Nanobody substitutions against a DUF664 domain-containing protein

The surface this nanobody covers is a patch of helices and loops on a DUF664 domain-containing protein from Bacillales, mixing aromatic, aliphatic and acidic side chains. All structures and binding effects described here are computed predictions, not laboratory measurements.

Target sequence: MHYQVKNNGDYTEKIGELVSMLDITRDGTLKDLEGLSVEDLDYLTDESANSIGMLLAHMAAIEFVHQLITFENRDFSEEEWKVWGAAIDMGEKGRSEIKGFPLSYYLQKLKEVREYTLSQLKMKTDEWLYTEGLWPNGVKVNHYYFWYHVMEDELGHRGQIRLIKKQLRSKSEI

Starting nanobody: DVQLVESGGGLVQPGGSLRLSCAASESIRRFLMLAWYRQGPGEQRELVAVIIFSVLIEYADSVKGRFTISRDNAKNMVYLLMSNLRPEDTAVYYCNRGNRDPWGQGTQVTVSS

Numbering is sequential along each chain, with no antibody scheme. At the start, the binder's CDR1 lies against target Asp75, Phe76 and Trp81, CDR2 reaches target Ile88, Trp135 and Phe146, and CDR3 forms salt bridges with target Asp75. Substitutions are always in the binder, and each candidate is built on and compared with the baseline, the best design so far.

The first candidate has tyrosine in place of Arg29, lysine in place of Arg30 and methionine in place of Phe31. The short version: predicted binding is far worse. Tyr29 still touches target Trp81. Lys30 forms a salt bridge with target Glu78 but loses arginine's packing and side-chain hydrogen bond with target Phe76, while Met31 only grazes target Asp75. Either loss may contribute.

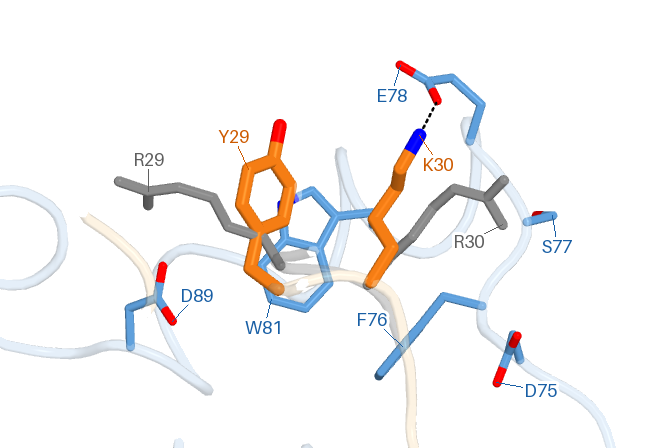
Lysine in place of Arg30 and tyrosine in place of Arg29, with old side chains gray, new ones orange, and target residues including Phe76, Glu78 and Trp81 blue. Each close-up shows one of several predicted models, with close polar atoms joined by dashes; only those that persist from model to model count as bonds in the text.

As a result of lysine in place of Arg30, glycine in place of Phe53 and glycine in place of Asn99, predicted affinity drops sharply. The binder cannot be placed reliably. Glycine has no side chain to replace the Phe53 ring against target Phe76, Trp81 and Ile88, which is one plausible cause.

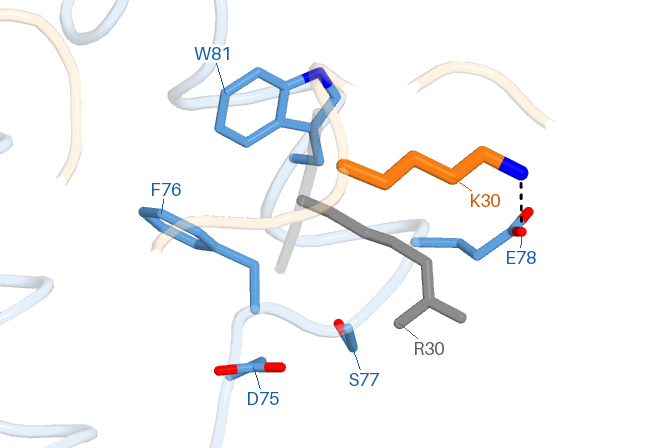
Lysine in place of Arg30, with target Phe76, Glu78 and Trp81.

With valine in place of Arg29, phenylalanine in place of Ser54 and lysine in place of Arg97, binding would be expected to suffer. Val29 stays against target Trp81, and Lys97 keeps the salt bridge to target Asp75. In a shifted pose, Phe54 takes over target Phe76 and Trp81 from binder Phe53, suggesting that the neighbouring rings compete for one site.

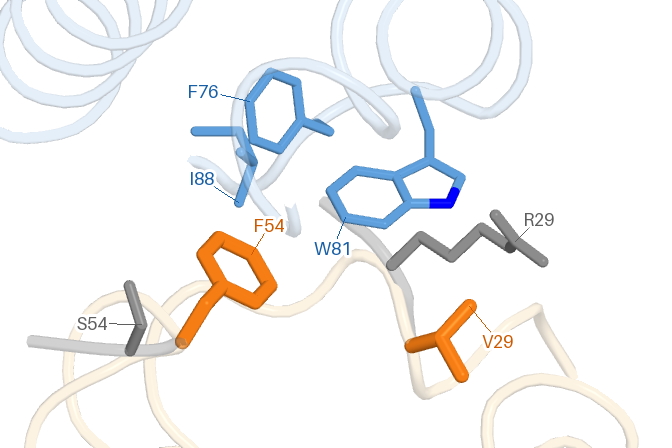
Phenylalanine in place of Ser54 and valine in place of Arg29, with target Phe76, Trp81 and Ile88 and the old binder overlaid on the new pose.

The flag on serine in place of Arg29, phenylalanine in place of Leu32 and threonine in place of Ile57 is a predicted affinity loss. Ser29 adds a hydrogen bond to target Asp89, but the binder moves, and Phe32 reaches target Trp135 while giving up target Val65, Leu68 and Phe76. The ring may be too bulky for leucine's niche. Position 57 makes no lasting contact either way.

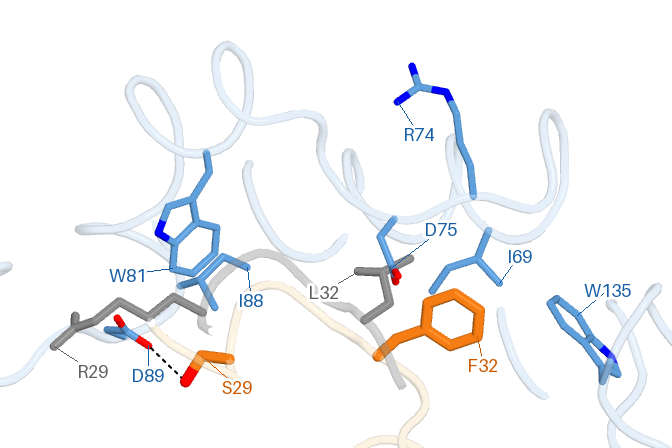
Phenylalanine in place of Leu32 and serine in place of Arg29, with target Ile69, Asp75, Asp89 and Trp135.

The short version for leucine in place of Arg29: better predicted binding, and a new baseline. Both side chains lie against target Trp81, whose ring may suit a nonpolar neighbour. The gain could also be indirect, since binder Arg71 picks up a salt bridge with target Asp89 and binder Leu47 meets target Pro136.

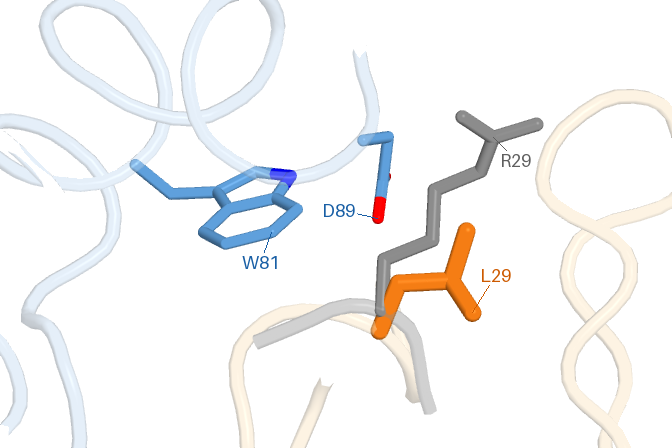
Leucine in place of Arg29, with target Trp81 and Asp89.

As a result of leucine in place of Glu58, modelled affinity falls steeply. Glu58 rests against target Val139, which looks like a reasonable partner for leucine, yet the candidate has no dependable pose. The contacts do not explain this result.

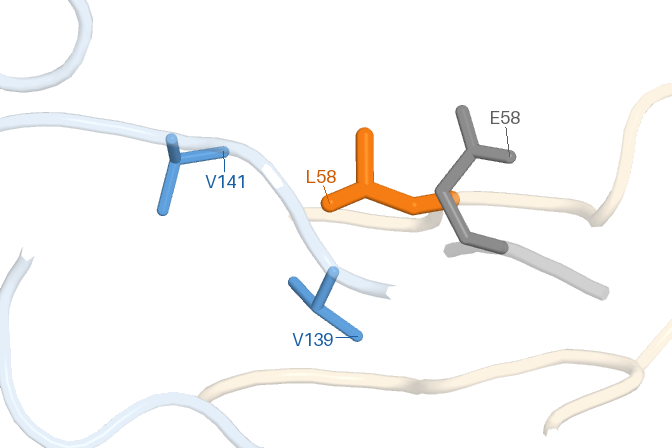
Leucine in place of Glu58, with target Val139 and Val141.

With arginine in place of Leu29, methionine in place of Phe31 and serine in place of Val55, predicted binding would be badly compromised. Arg29 forms a salt bridge with target Asp89, and Met31 stays against target Asp75. However, the pose changes and Ser55 lets go of target His66, Phe146 and His149, perhaps because a small hydroxyl group cannot replace valine's packing against those rings.

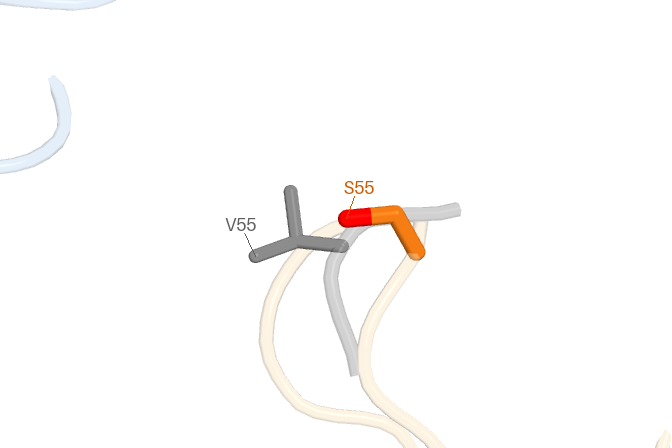
Serine in place of Val55, with the old binder overlaid on the new pose.

Leucine in place of Glu26, leucine in place of Phe53 and glycine in place of Arg100 are flagged for a large predicted affinity loss. No trustworthy pose emerges. Removing Glu26 should ease repulsion from target Glu78, but the candidate also gives up the Phe53 ring and the Arg100 salt bridge to target Asp75. These effects cannot be separated.

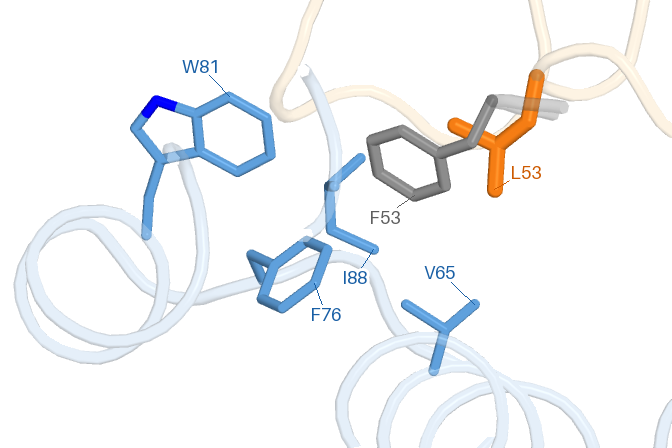
Leucine in place of Phe53, with target Val65, Phe76, Trp81 and Ile88.

For histidine in place of Arg30, methionine in place of Leu32 and aspartate in place of Phe53, the short version is much weaker computed binding. The binder's placement is uncertain. Aspartate would bring a charge among target Val65, Phe76, Trp81 and Ile88, probably at a cost, and histidine may be too short to reproduce arginine's hydrogen bond to the target Phe76 backbone.

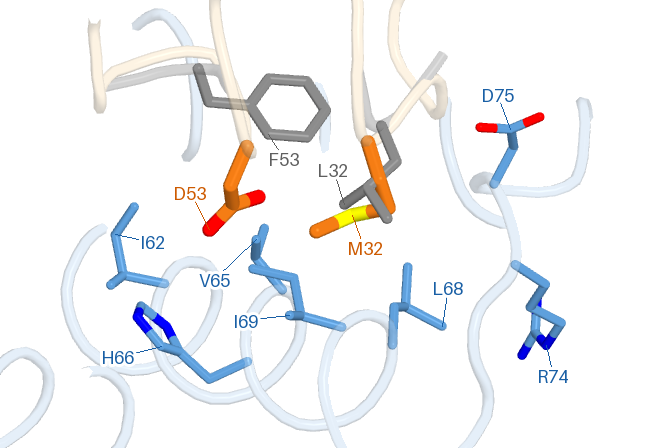
Methionine in place of Leu32 and aspartate in place of Phe53, overlaid on the baseline pose with target Val65, Ile69 and Asp75.

As a result of aspartate in place of Val55, predicted affinity decreases greatly. Valine's contacts with target His66, Phe146 and His149 disappear, and Asp55 finds no stable partner. The binder shifts, taking its Phe53 off target Phe76. In this baseline, burying a carboxylate there appears to cost more than it returns.

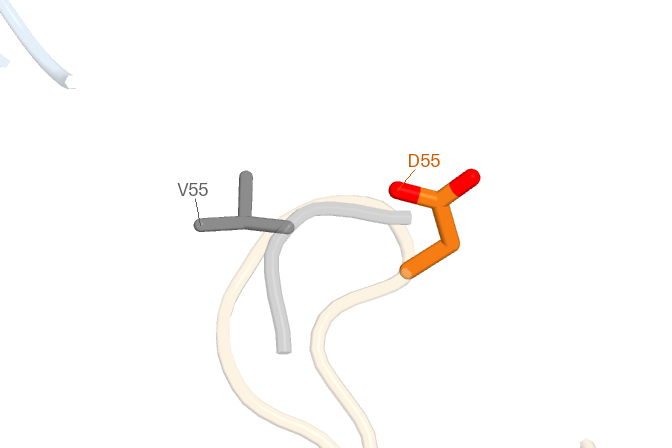
Aspartate in place of Val55, with the old binder overlaid on the new pose.

If the binder had asparagine in place of Ser27, lysine in place of Arg30 and leucine in place of Phe31, binding would be expected to weaken severely. Ser27 only brushes target Trp81, whereas Arg30 hydrogen-bonds to target Phe76 and Phe31 covers target Asp75. Changing the latter pair seems the likelier cause, but there is no reliable pose to check.

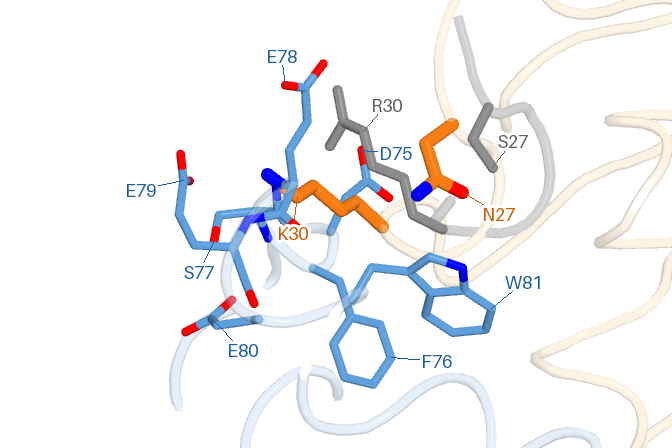
Lysine in place of Arg30 and asparagine in place of Ser27, overlaid on the baseline pose with target Phe76, Glu78 and Trp81.

The flag on aspartate in place of Val55, leucine in place of Glu58 and aspartate in place of Asn99 is a predicted affinity gain, and all three enter the baseline. In a new pose, Asp55 touches target Ile62 and hydrogen-bonds to target His149, despite the nearby negative charge of target Asp153. Leu58 spreads across target Val139, Val141 and Phe146, and binder Leu47 pairs backbones with target Asn137. The substitutions at 55 and 58 each fare far worse alone, so their value seems to depend on the combination. Position 99 has no persistent contact before or after, though an indirect role remains possible.

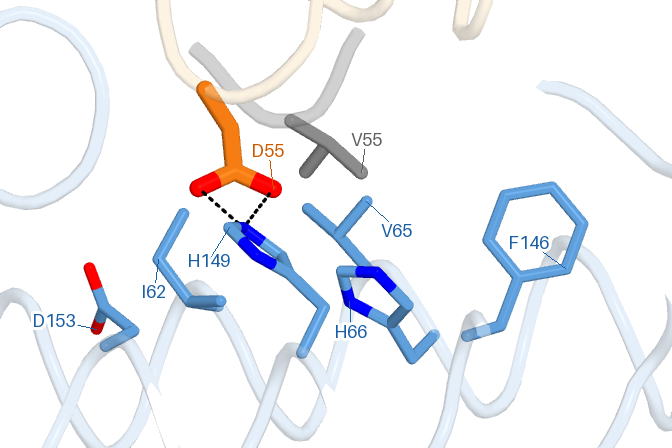
Aspartate in place of Val55, with target Ile62, Phe146, His149 and Asp153.

In short, proline in place of Met33, threonine in place of Phe53 and serine in place of Asp55 give far worse predicted binding. The candidate settles into no clear pose. It removes the side chains that meet target Trp135, the patch around target Phe76, and target His149, respectively. Proline may also distort the binder's backbone.

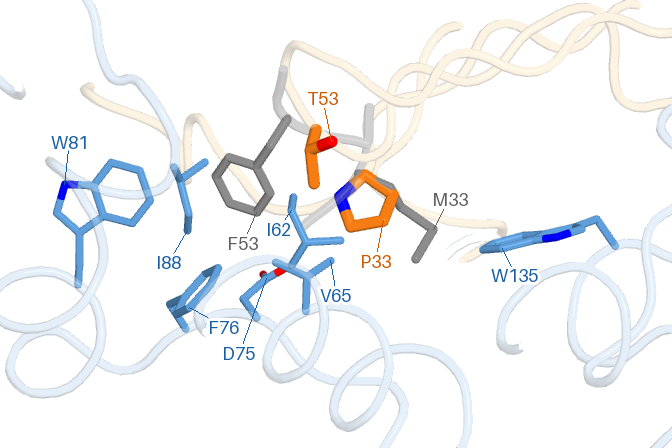
Threonine in place of Phe53 and proline in place of Met33, overlaid on the baseline pose with target Phe76, Trp81 and Trp135.

As a result of arginine in place of Leu29, isoleucine in place of Leu32 and isoleucine in place of Phe53, predicted affinity increases, and this candidate becomes the baseline. Arg29 keeps the contact with target Trp81. Ile32 retains leucine's contacts and adds packing against target Asp75 and Phe76. Ile53 holds target Val65 and Ile88 but leaves target Phe76 and Trp81, while binder Ile52 gains target Phe146. The branched side chains may fit better together, but no single substitution can be credited.

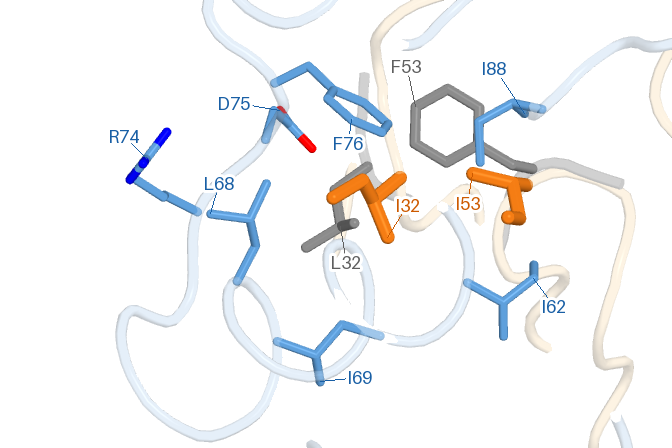
Isoleucine in place of both Leu32 and Phe53, with target Leu68, Ile69, Asp75, Phe76 and Ile88.

With isoleucine in place of Ser54, leucine in place of Asp55 and serine in place of Leu56, modelled binding would be heavily impaired. Ile54 gains a nonpolar patch that includes target Val65 and Ile69, and Leu55 takes over target Tyr145, Phe146 and His149 as Ser56 disengages. The accompanying shift breaks the backbone hydrogen bonds from binder Arg30 to target Phe76 and from binder Arg45 and Leu47 to target Asn137, which may outweigh the new packing.

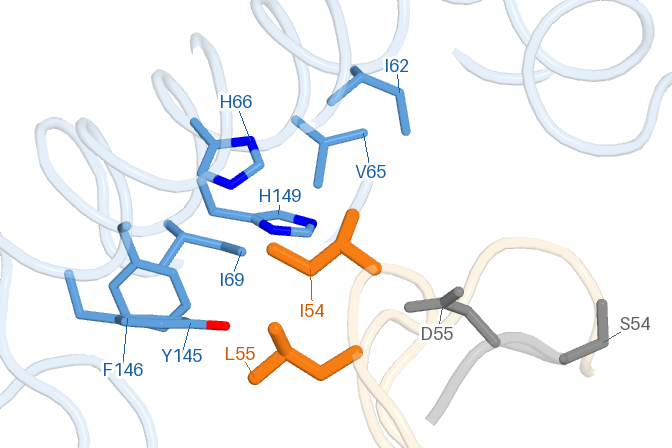
Leucine in place of Asp55 and isoleucine in place of Ser54, with target Val65, Tyr145, Phe146 and His149 and the old binder overlaid on the new pose.

The best design overall has isoleucine in place of both Leu32 and Phe53, aspartate in place of both Val55 and Asn99, and leucine in place of Glu58, with position 29 back at arginine. It is predicted to bind far better than the starting nanobody, and its interface is modelled with confidence.

Final nanobody: DVQLVESGGGLVQPGGSLRLSCAASESIRRFIMLAWYRQGPGEQRELVAVIIISDLILYADSVKGRFTISRDNAKNMVYLLMSNLRPEDTAVYYCNRGDRDPWGQGTQVTVSS

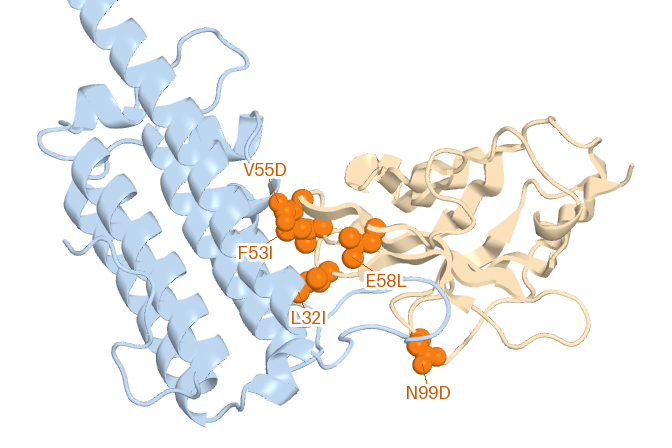
The whole final complex, with the target pale blue, the binder pale orange and side chains that differ from the start as orange spheres.

The predictions favor a binder that holds two target loops and fills the nonpolar surface between them. At one loop, binder Arg30 hydrogen-bonds to target Phe76 and pairs with target Glu78, while binder Phe31, Arg97 and Arg100 surround target Asp75 with packing and positive charge. At the other, the binder's framework backbone at Arg45 and Leu47 bonds to target Asn137. Aliphatic side chains suit the rest: isoleucines at binder positions 32, 52 and 53 against target Val65, Ile69 and Ile88, and leucines at 56 and 58 around target Phe146. Binder position 29 can meet target Trp81 with either arginine or leucine.

Binder Asp55 and Leu58 are favored as a set with Asp99, and neither is favored alone. The predictions also argue against replacing binder Arg30 or Phe31, adding bulk at 54, placing a ring at 32, or putting glycine or a polar side chain at 53, although each of these is seen only alongside other substitutions. New hydrophobic contact appears to be a poor trade when it pulls the binder off its backbone hydrogen bonds.